# Shaping a helical minibinder against a bacterial PDZ domain

A tyrosine in a loop is the landmark of this site on a bacterial PDZ domain-containing protein. Around it lie a hydrophobic patch, two aspartates and an arginine-bearing N-terminal loop.

Target sequence: MGQPRRFTVSLGVIPDYGYSGTGMRIDGVSPGKLAEKLGLQAGDIILQLGEFKFVDVMSYMQALGKFNPGAKAKLRIKRGTEEKEYDIQF

Starting minibinder, 67 residues: SLGLSPRELGYLQFFVETFILYAERKIKKYKRLVRNGPGSLRKEYKRMVKIFKALRKIMRKLRKLIN

Backbone model:
Amino acid sequence: MGQPRRFTVSLGVIPDYGYSGTGMRIDGVSPGKLAEKLGLQAGDIILQLGEFKFVDVMSYMQALGKFNPGAKAKLRIKRGTEEKEYDIQF
Amino acid sequence: SLGLSPRELGYLQFFVETFILYAERKIKKYKRLVRNGPGSLRKEYKRMVKIFKALRKIMRKLRKLIN
């Protein structure tokens, strides 16, 4: 009955639901979306979006719900042993 | 209706949509492993294909109920 809350922004990542470590590991990226354009890839672990730390998929969902189209944020990931940071805009 | 709040429904919709995509990727992965992977694990790979196909079917039905 009430309008479901829709996320107004997306990175276009597919969560790796089999991952149980810290952060949110990416299983893949959707074609033509922000994550693909940034060069994110399967195996990357999202650690942080803006001031929102990630410990799982649920934390990721909470963080996405706080952004609107056009918002800028820092995205921090781990790839292998290396951490990478991106300045992104939704 | 399921009696969910808008926030709860949003979480469910997010999970259902992304899990369908995840399951599709897993089906493809395990089908490839059935063909080209270690023969000693072929039965397990076939089982994973069946499981993810079943889960995808369930999620697709749930998607219809909540959209």
């Amino acid at each position: 009955m009430g309008q479901p809350r829709r996320f107004t922004v997306s990175l276009g990542v597919i969560p790796d639901y089999g991952y149980s470590g810290t952060g949110m590991r990416i299983d893949g990226v959707s074609p033509g979306k922000l994550a693909e354009k940034l060069g994110l890839q399967a195996g990357d672990i999202i650690l942080q979006l803006g001031e929102f730390k990630f410990v799982d998929v649920m934390s990721y969902m909470q963080a996405l719900g706080k952004f609107n189209p056009g918002a800028k944020a820092k995205l921090r990931i781990k790839r292998g042993t290396e951490e990478k940071e991106y300045d992104i805009q939704f | 209706s399921l009696g969910l709040s808008p926030r709860e429904l949003g979480y469910l919709q997010f999970f259902v949509e992304t899990f369908i995509l995840y399951a599709e990727r897993k089906i493809k992965k395990y089908k490839r492993l059935v063909r080209n992977g270690p023969g000693s694990l072929r039965k397990e790979y076939k089982r994973m294909v069946k499981i993810f196909k079943a889960l995808r079917k369930i999620m697709r039905k749930l998607r219809k109920l909540i959209n």

All structures and effects on binding described here are computed predictions, not measurements.

The binder meets the target with its first helix. Its Tyr11 and Phe14 cover the patch around target Met61, while its Phe15, Thr18, Phe19 and Tyr22 surround the landmark, Tyr17. Binder Leu21 rests on target Ile14, and binder Arg25 and Lys26 form salt bridges with target Asp27. Each step modifies the best design so far, called the parent.

## Step 1. R7Q, L21F and Y22I

Together, R7Q, L21F and Y22I are predicted to be severely damaging, leaving no reliable pose. Binder Arg7 has no steady contact, but Leu21 and Tyr22 both sit in the interface. Isoleucine cannot reproduce the tyrosine's hydrogen bond to the target Gly18 backbone, one possible cause among several.

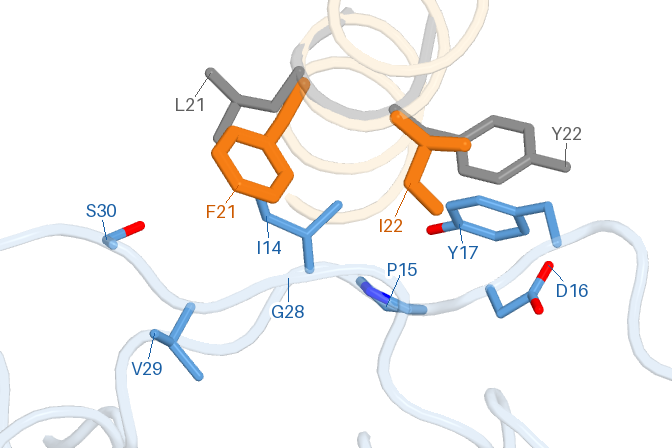
Y22I and L21F overlaid on the parent's pose near target Ile14 and Tyr17, with old side chains gray, new ones orange and target residues blue. Each close-up shows one of several predicted models, with close polar atoms joined by dashes; the description keeps to bonds found in a majority of the models.

## Step 2. L9R, F19Q and L21W

The variant with L9R, F19Q and L21W comes out far behind in the prediction and cannot be placed with confidence. Binder Leu9 has no regular partner here. Glutamine removes a ring from beside target Tyr17, and tryptophan may be too bulky against target Ile14.

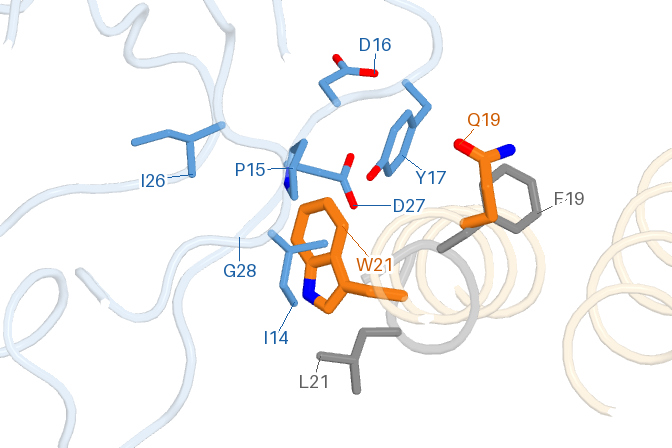
L21W and F19Q overlaid on the parent's pose near target Ile14 and Tyr17.

## Step 3. L21M, R25S and K26D

Combining L21M, R25S and K26D is predicted to weaken binding greatly. No dependable pose emerges. Besides changing the residue against target Ile14, these substitutions remove both positive partners of target Asp27 and add a potentially repulsive carboxylate.

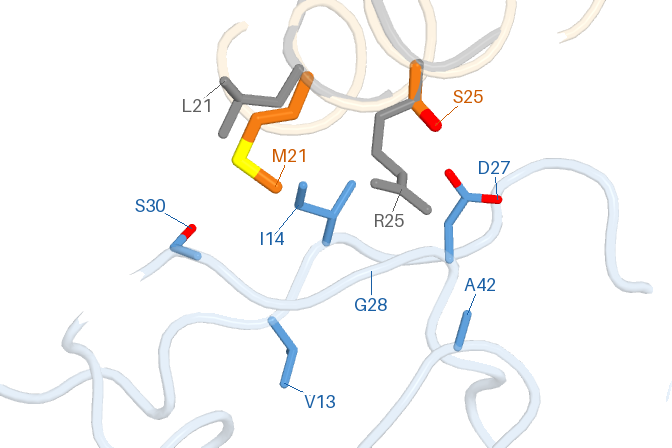
R25S and L21M overlaid on the parent's pose near target Ile14 and Asp27.

## Step 4. Y22Q

Y22Q alone is predicted to be strongly deleterious, and the binder's placement becomes uncertain. The parent's ring lies against target Asp16, Tyr17 and Asp27. Glutamine can form hydrogen bonds but probably lacks the broad surface needed here.

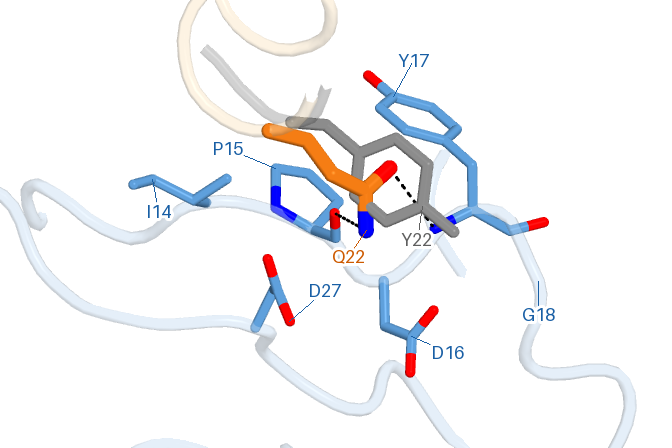
Y22Q beside target Asp16, Tyr17, Gly18 and Asp27.

## Step 5. Y22W

Y22W is predicted to be neutral, so the parent stays. Tryptophan retains packing with target Tyr17 and Asp27, while losing the Asp16 contact and the hydrogen bond to Gly18. Read alongside step 4, this suggests that an aromatic face matters more than the hydroxyl.

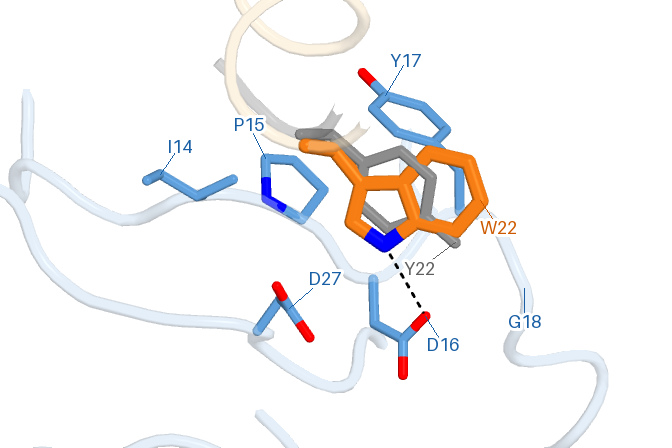
Y22W beside target Asp16, Tyr17, Gly18 and Asp27.

## Step 6. F14R

With F14R, the design falls far behind in the prediction and has no trustworthy pose. Binder Phe14 nestles among target Phe7, Pro15, Tyr60 and Met61. Burying a charge in such nonpolar surroundings is probably costly.

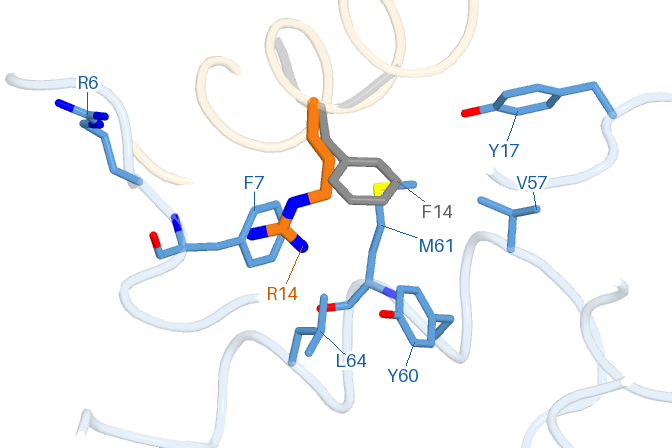
F14R overlaid on the parent's pose near target Phe7, Tyr60 and Met61.

## Step 7. G10V

G10V is predicted to strengthen binding and is carried forward. Glycine only grazes target Phe7, whereas valine lies against Arg5, Arg6 and Phe7, apparently filling unused space. Binder Tyr11 also gains contact with target Phe7, and the binder's Ile66 backbone hydrogen-bonds to target Arg5, although its Thr18 loses packing against target Tyr17.

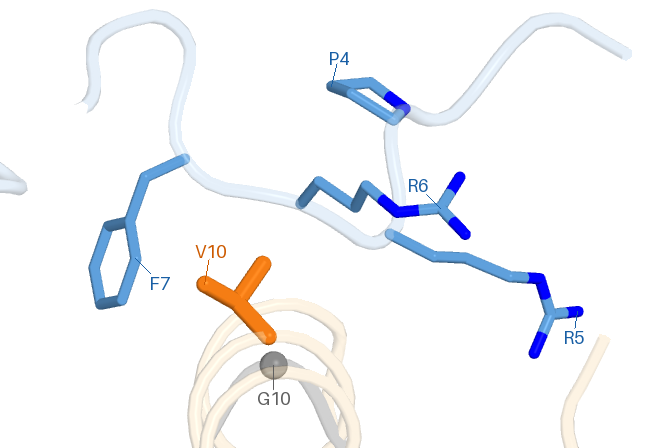
G10V beside target Arg5, Arg6 and Phe7.

## Step 8. P6H and Y22W

The pair P6H and Y22W is predicted to be advantageous, and both join the parent. Tryptophan now touches target Asp16, Tyr17, Gly18 and Asp27, hydrogen-bonding to Asp16. Histidine trades proline's contact with target Gln3 for a glancing one with target Arg5, which binder Leu9 now meets too. Y22W was neutral earlier, so the gain may reflect histidine, the Val10 background or the combination.

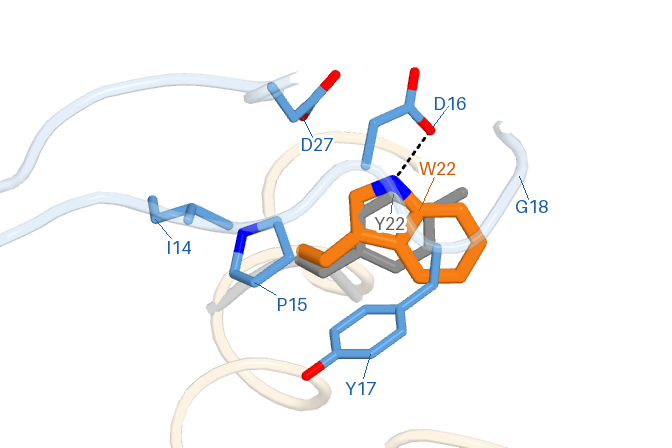
Y22W beside target Asp16, Tyr17, Gly18 and Asp27.

## Step 9. V10L and R25Q

V10L with R25Q is predicted to weaken binding, and the parent stays. Leucine keeps target Arg6 and Phe7 but loses Arg5. Glutamine preserves contact with target Ile14 and the hydrogen bond to the Asp27 backbone, but cannot form the salt bridge. Either loss could be responsible.

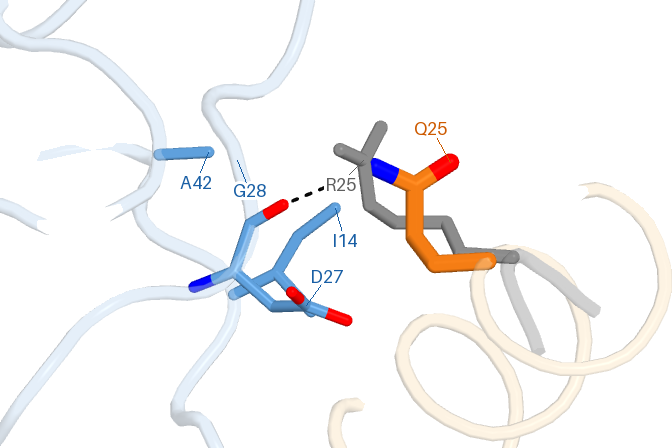
R25Q beside target Ile14 and Asp27.

## Step 10. L9I, E17K and F19S

Introducing L9I, E17K and F19S is predicted to be highly damaging, with no convincing pose. Lysine reverses the charge that pairs with target Arg6, serine removes a ring from beside target Tyr17, and isoleucine reshapes the side chain facing target Arg5. Their effects cannot be separated.

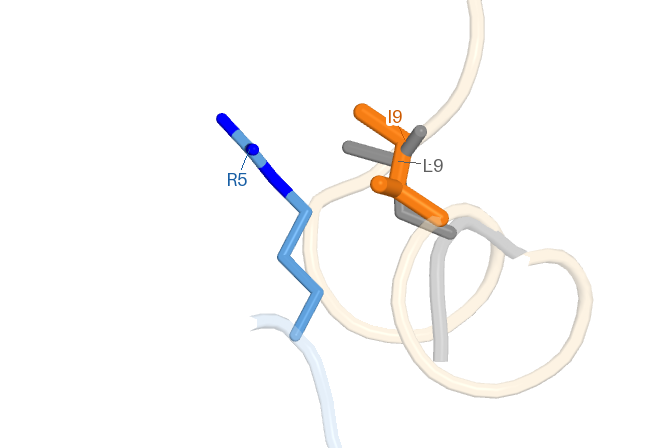
L9I overlaid on the parent's pose near target Arg5.

## Step 11. F15M and K26E

F15M and K26E put the design far behind in the prediction. Methionine scarcely reaches target Tyr17, and glutamate forfeits the salt bridge to target Asp27, which may repel it. The binder shifts: its Gln13 gains target Arg6 and Phe7, while its Leu9, Tyr11 and Phe19 lose contacts.

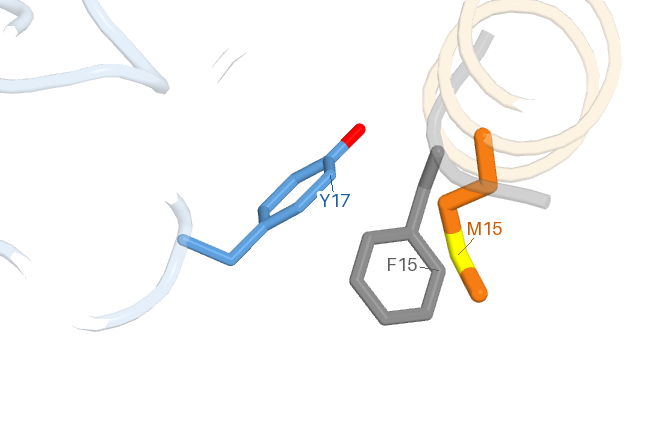
F15M beside target Tyr17.

## Step 12. L9Y, F15M and T18I

The set L9Y, F15M and T18I is predicted to be markedly deleterious, and the pose is unresolved. Target Tyr17 stands to lose both a neighbouring ring and threonine's hydrogen bond. The larger side chain facing target Arg5 may also contribute.

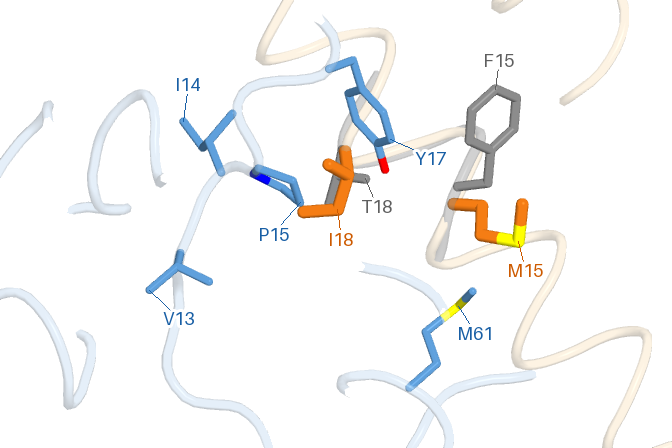
T18I and F15M overlaid on the parent's pose near target Pro15 and Tyr17.

## Step 13. Q13R, L65K and I66V

Together, Q13R, L65K and I66V are predicted to be beneficial, and all are kept. Where glutamine touched target Arg5, arginine lies along Arg5 and Arg6 and hydrogen-bonds to the Arg5 backbone, perhaps offsetting the nearby like charges. On the binder's second helix, Lys65 has no steady contact and Val66 only brushes target Arg5. Binder Asn67 gains hydrogen bonds to both target arginines, while binder Leu9 loses its contact. No single substitution can take the credit.

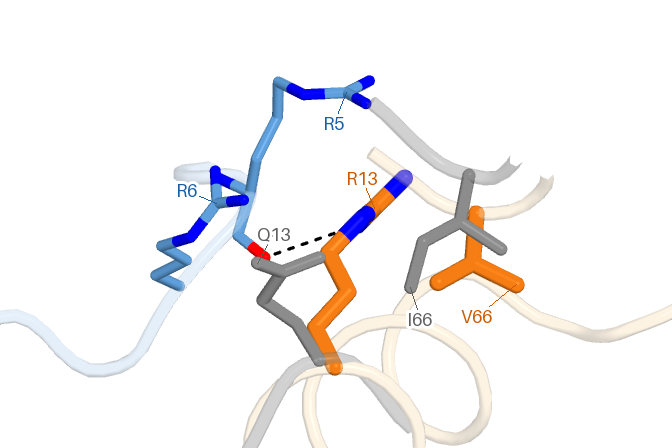
Q13R and I66V beside target Arg5 and Arg6.

## Step 14. Y11W, F14L and F15W

Y11W, F14L and F15W are predicted to weaken binding sharply, leaving the placement in doubt. The parent's rings fit against the target's hydrophobic patch and Tyr17. All the replacements are hydrophobic, so size and shape probably matter too.

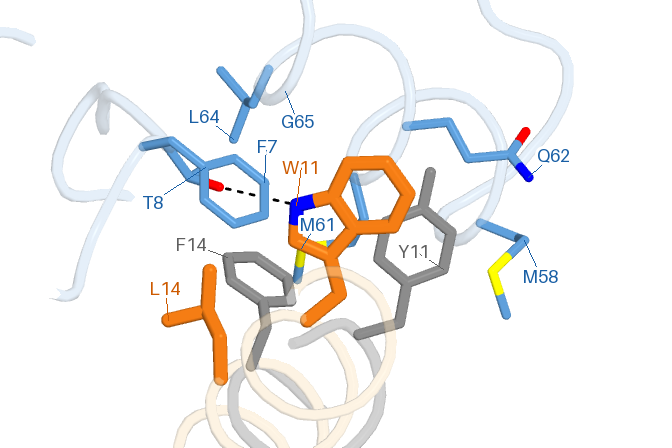
F14L and Y11W beside target Phe7, Met58, Met61 and Gln62.

## Step 15. S5E, Y11I and F14E

The combination S5E, Y11I and F14E comes out far behind in the prediction. Binder position 5, in a loop, still has no steady partner. Isoleucine keeps target Met61 and Gln62 but loses Phe7 and Met58. Binder Glu14 touches target Met61 and Leu64, giving up Phe7, Pro15 and Tyr60. Poorer coverage of the patch is a likely cause.

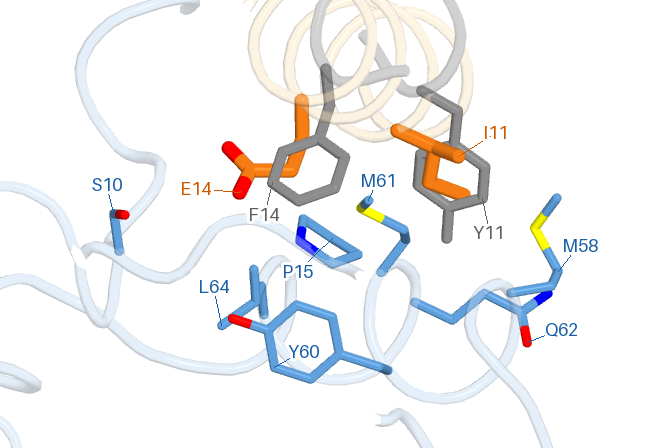
F14E and Y11I beside target Pro15, Met58, Tyr60 and Met61.

## Step 16. H6Y, F15Y and E17T

Applying H6Y, F15Y and E17T is predicted to be very damaging, and no credible pose results. In this parent, His6 touches target Gln3 and hydrogen-bonds to the Pro4 backbone, binder Phe15 meets target Tyr17, and binder Glu17 grazes target Arg6. These contacts do not reveal which change matters most.

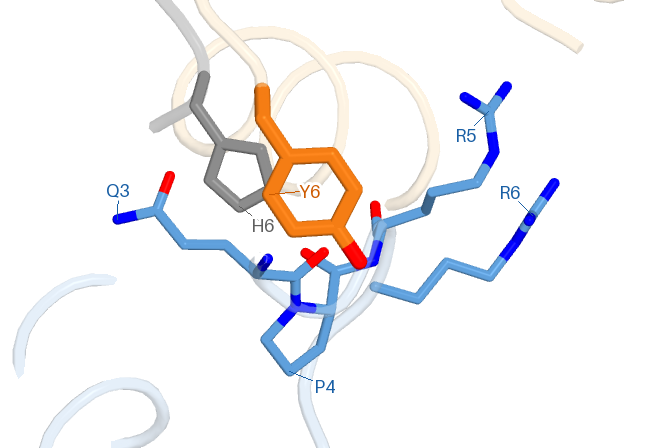
H6Y overlaid on the parent's pose near target Gln3, Pro4 and Arg5.

## What this target wants from a binder

The best design arises in step 13. It carries P6H, G10V, Q13R, Y22W, L65K and I66V, and comes out far ahead of the start in the prediction, with a confidently modelled interface.

Final sequence: SLGLSHRELVYLRFFVETFILWAERKIKKYKRLVRNGPGSLRKEYKRMVKIFKALRKIMRKLRKKVN

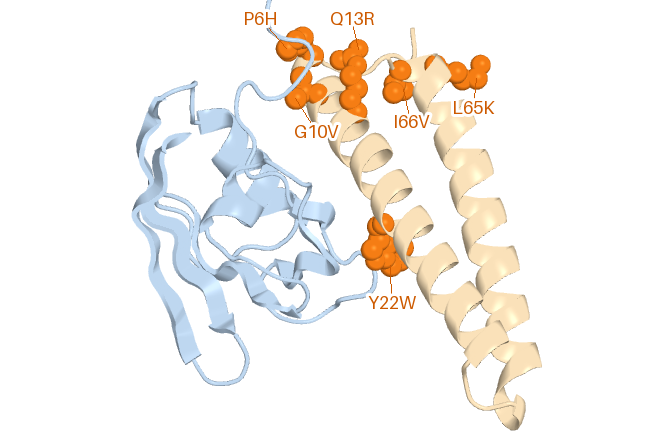
The final complex, with the target pale blue, the binder pale orange and side chains that differ from the start as orange spheres.

The predictions favor an aromatic helical face. Binder Tyr11 and Phe14 cover the hydrophobic patch, its Phe15, Phe19 and hydrogen-bonding Thr18 surround target Tyr17, and its position 22 takes tyrosine or tryptophan. At one end, they favor binder Leu21 against target Ile14 and positive charges at 25 and 26 facing target Asp27. At the other, they favor binder Val10 against the target's N-terminal loop, accompanied by His6 and Arg13.

The evidence is clearest at binder positions 10, 14 and 22, where single substitutions isolate the effect. There the predictions argue against glycine at 10, a charge at 14 and loss of the ring at 22. Combined substitutions suggest, less firmly, that a design should also avoid stripping the partners of target Tyr17 or placing an acid opposite target Asp27.